Our starting design is a nanobody modelled against the helices of a bAvd family protein from a Bacteroidota diversity-generating retroelement. All structures and binding outcomes here come from computation, and none has been measured.

The target reads: MDFRNLYAYQKSFELAMEIFELSKIFPKEEKYSLTDQVRRSSRSVCGNIAEAYRKRIYPNHFISKLTDSDAENSETNVWLEFALKCDYISKDSYDALLLKNIEIGKLINYMVSNPQKFGCVVGHSPKTETETEN

The nanobody, numbered sequentially rather than by an antibody scheme, reads: QVQLVESGGGLVQPGGSLRLSCAASGFTFSNYYMNWYRQVPGQGLEWVTSISVLGYTFYADSVKGRFTVSRDNPKSTVSLQMNSLKPEDTGVYYCMASKGFSPPNEHWGQGTQVTVSS

The nanobody's Y33, S50, S52 and L54 hydrogen-bond to target Q10 or E14, while its Y56 and F58 cover a stretch from target Y9 to M17. In CDR3, S98 bonds to target Y7, and F101 rests on target K106, L107 and Y110. Framework residues Y37 and W47 meet the target's N-terminus. Each candidate mutates the best nanobody so far, the parent sequence, and is compared with it.

We begin with F58->Y in CDR2, which is far inferior by the score. The phenylalanine lies against target Y9, Q10 and F13, but with tyrosine the model cannot place the nanobody reliably. The only addition is a hydroxyl, which may lack room or a bonding partner here.

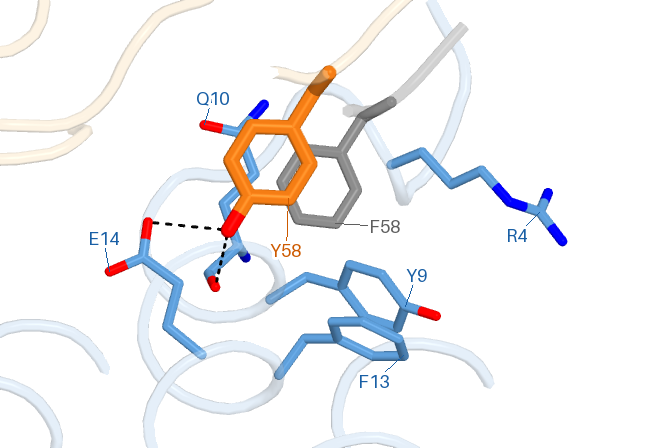
F58->Y near target Y9, Q10 and F13, with the old side chain gray, the new one orange and target residues blue. These views use one predicted model apiece and draw its polar contacts as dashes; the discussion ignores those that don't recur across predictions.

Y33->Q, in CDR1, is computed to be highly unfavorable. Tyrosine leans on target Q10 and K11 while hydrogen-bonding to E14, and without it the pose becomes uncertain. Glutamine can form hydrogen bonds, but probably lacks the reach and flat surface to do both jobs.

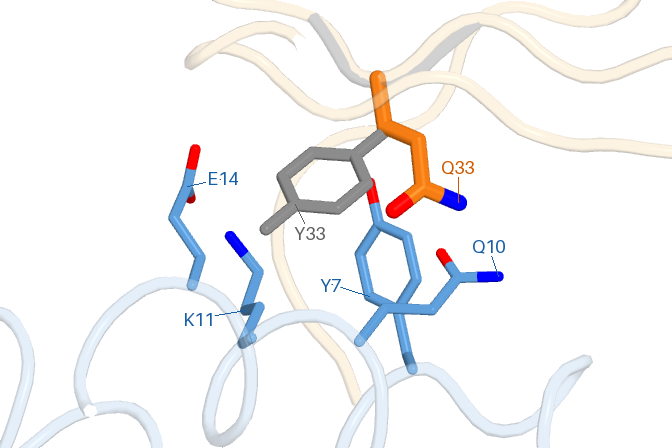
Y33->Q, overlaid on the parent's pose, with target Q10, K11 and E14.

The CDR2 mutation S52->T is superior by the score. Threonine keeps serine's hydrogen bond to target E14, and elsewhere the nanobody's F58 gains contact with target R4, and its F101 with target E103. The extra methyl may steady the loop while leaving the hydroxyl available. T52 enters the parent sequence.

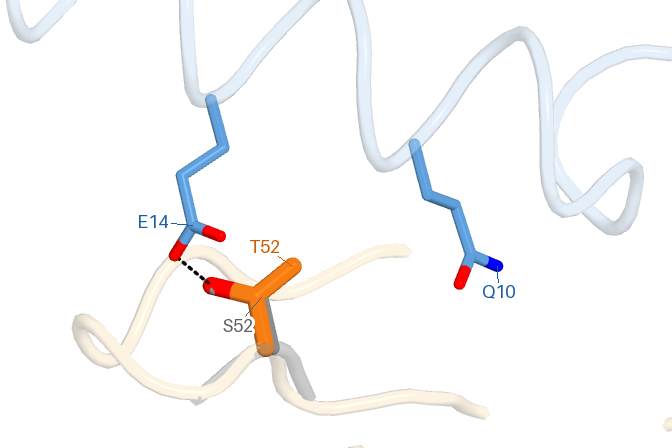
S52->T beside target Q10 and E14.

Back in CDR1, Y33->D is computed to be strongly unfavorable. No dependable complex emerges once the ring over target Q10 and K11 is gone. Aspartate would put a negative charge near E14, though neutral glutamine also does poorly, so losing the tyrosine may be explanation enough.

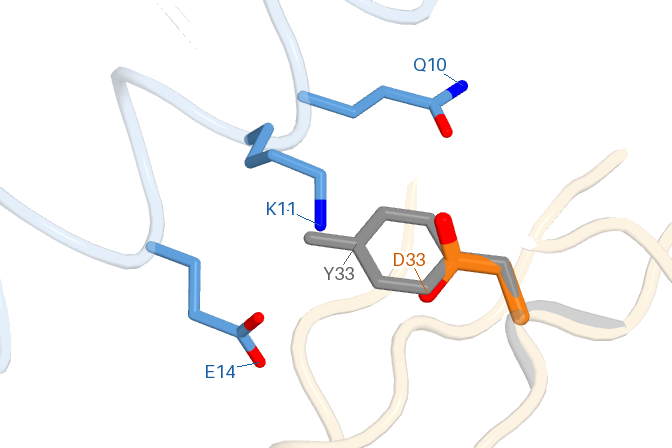
Y33->D, overlaid on the parent's pose, with target Q10, K11 and E14.

With Y56->R, the candidate is much inferior by the score. This CDR2 tyrosine covers target F13, E14 and M17, whereas the arginine variant has no clear placement. Arginine could in principle pair with E14, but the greasy F13 and M17 seem better served by a ring.

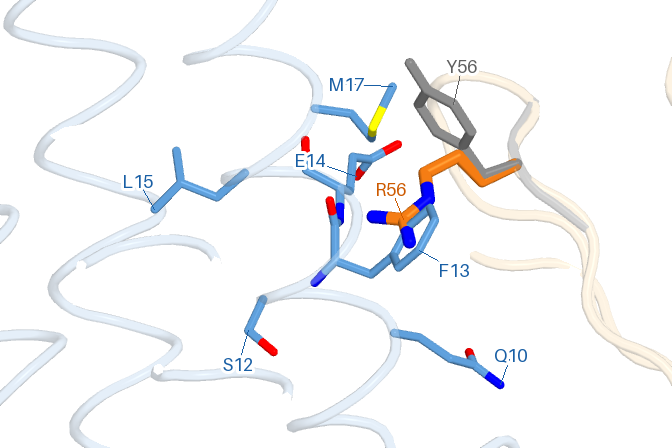
Y56->R, overlaid on the parent's pose, with target F13, E14 and M17.

F58->M is computed to be very unfavorable. The parent's ring now touches target R4 as well as Y9, Q10 and F13, and methionine leaves the binding geometry unresolved. Being hydrophobic is apparently insufficient, perhaps because a flexible chain cannot supply a rigid, flat face.

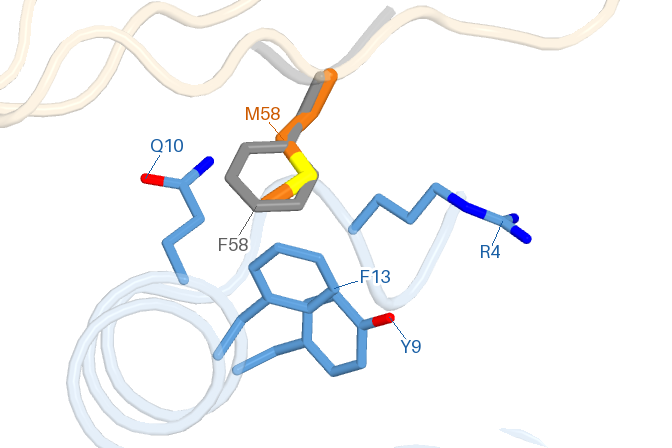
F58->M among target R4, Y9, Q10 and F13.

Next comes S50->D in CDR2, inferior by the score, and by a wide margin. Serine hydrogen-bonds to target Q10; aspartate yields no trustworthy pose. A likely cost is burying a charge where a small, neutral hydroxyl fits.

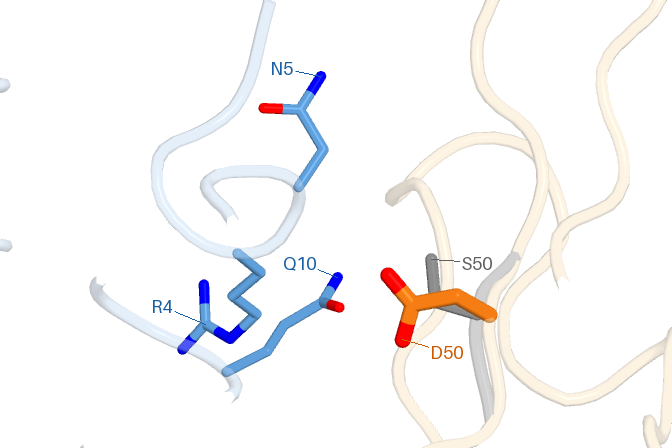
S50->D, overlaid on the parent's pose, with target R4, N5 and Q10.

The mutation F58->V is computed to be strongly unfavorable. The model loses confidence in the arrangement, and short, branched valine probably cannot span target R4, Y9, Q10 and F13 as phenylalanine does.

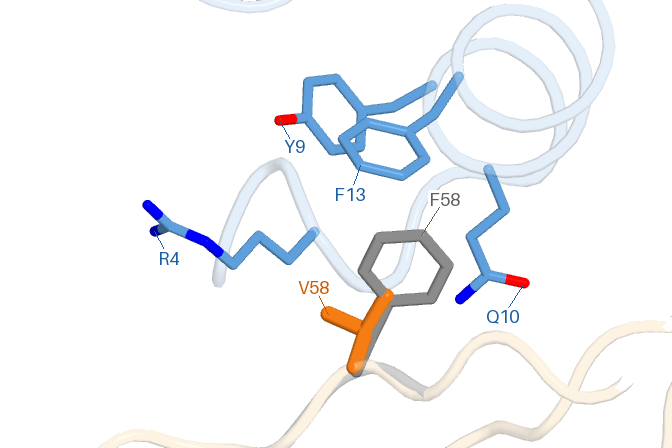
F58->V, overlaid on the parent's pose, with target R4, Y9, Q10 and F13.

Elsewhere in CDR2, L54->Y is far inferior by the score. Leucine sits against target E14 and E18, with its backbone bonded to E14. The tyrosine variant finds no convincing fit, possibly because its bulk displaces a loop that must lie close to the helix.

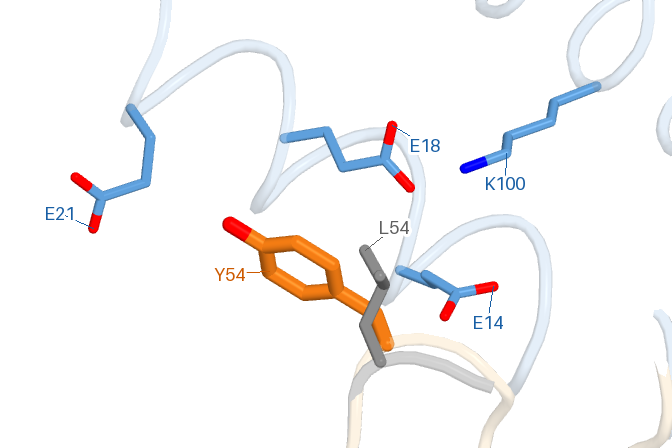
L54->Y near target E14, E18 and E21.

Turning to CDR3, G100->I is computed to be highly unfavorable. Glycine only grazes target Y7, K11 and L107, which might look like space to fill, yet isoleucine leaves the docking in doubt. The gap may be too tight, or the loop may need a backbone shape that glycine adopts easily.

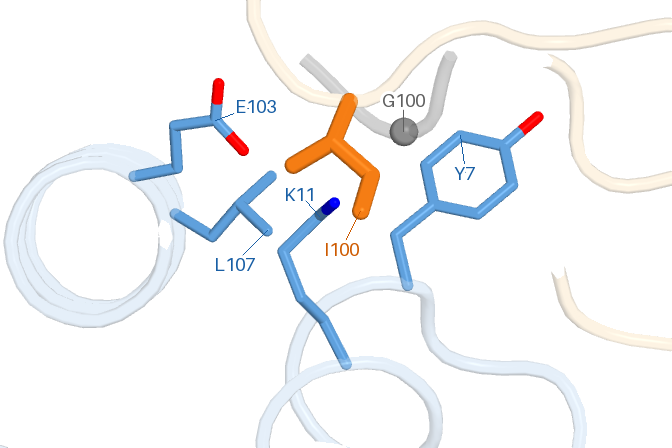
G100->I, overlaid on the parent's pose, with target Y7, K11 and L107.

In the same loop, S102->T is computed to be favorable. Both side chains rest on target Y110, so the contacts offer no clear explanation, although a methyl could fit more snugly against the ring. The parent sequence now carries T52 and T102.

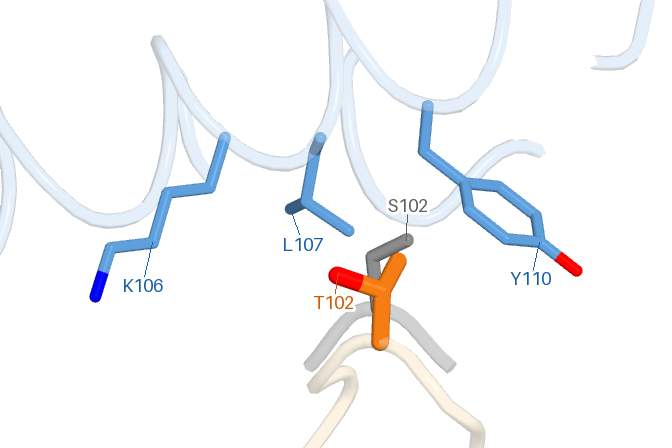
S102->T beside target K106, L107 and Y110.

For L54->T, the result is much inferior by the score. Threonine retains the backbone bond and packing at target E14 and even adds a hydrogen bond to it, but loses contact with E18. Together with the tyrosine result, this suggests that leucine's size and shape matter more than an extra polar link.

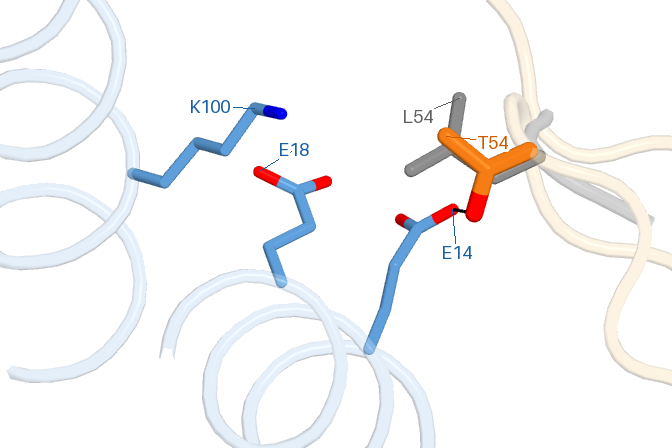
L54->T near target E14 and E18.

Y59->F, in CDR2, is about level with the parent sequence by the score. Tyrosine merely brushes target D2 and R4, and phenylalanine brushes only D2. The hydroxyl seems to contribute little, and Y59 stays.

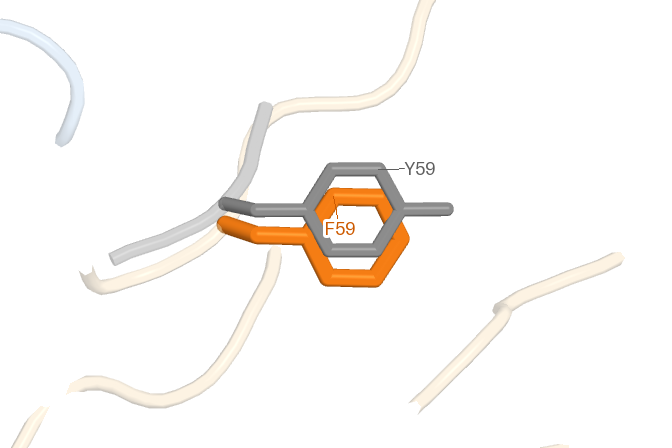
Y59->F, with no target residue near enough to be drawn.

The CDR3 mutation F101->I is superior by the score. In the current parent sequence, the phenylalanine packs just against target E103, and isoleucine does the same. The contacts do not explain the gain, though a smaller side chain may sit more easily here. I101 is carried forward.

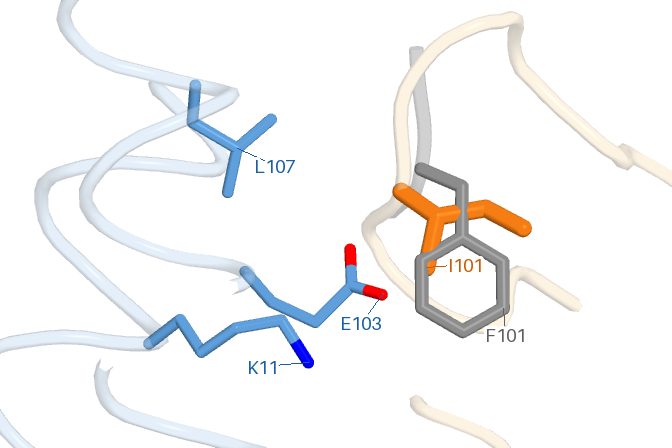
F101->I near target K11, E103 and L107.

F58->R is computed to be very unfavorable. Phenylalanine's contacts with target R4, Y9, Q10 and F13 give way to an ill-defined complex. Repulsion from R4 may contribute, but three neutral replacements also fare badly, which points to the fit of phenylalanine itself.

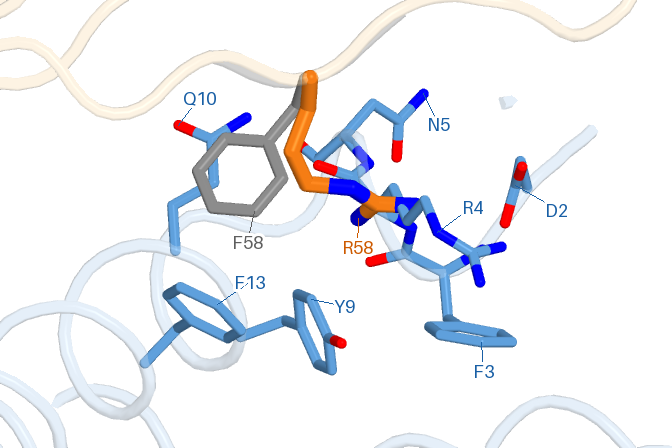
F58->R, overlaid on the parent's pose, with target R4, Y9, Q10 and F13.

The best design overall combines S52->T, S102->T and F101->I. It is far superior to the starting design by the score, and its predicted interface is moderately confident.

Its sequence is: QVQLVESGGGLVQPGGSLRLSCAASGFTFSNYYMNWYRQVPGQGLEWVTSITVLGYTFYADSVKGRFTVSRDNPKSTVSLQMNSLKPEDTGVYYCMASKGITPPNEHWGQGTQVTVSS

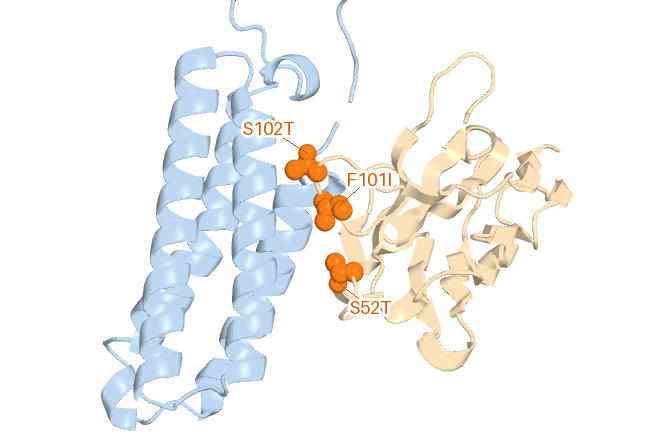
The whole final complex, with the target pale blue, the nanobody pale orange and the side chains that differ from the start as orange spheres.

So what does this target want? The predictions favor a binder that covers its N-terminal helical face with aromatic rings and meets Q10 and E14 with neutral hydrogen-bonding groups. On the nanobody, that means tyrosine at 33 to reach E14, tyrosine at 56 over F13 and M17, and phenylalanine at 58 against R4, Y9, Q10 and F13. Small hydroxyl side chains suit the polar contacts, with serine at 50 and threonine at 52, while leucine at 54 spans target E14 and E18.

In CDR3, the predictions favor glycine at 100, isoleucine at 101 against target E103, and threonine at 102, which in the best design lies on target K106, L107 and Y110. The nanobody's S98 and E106 also bond to target Y7, though neither is tested by mutation. The changes to avoid are new charges at nanobody positions 33, 50, 56 and 58, loss of the central rings, a hydroxyl on F58, and extra bulk at 54 or 100. The computed gains come from modest changes in shape around a preserved aromatic core.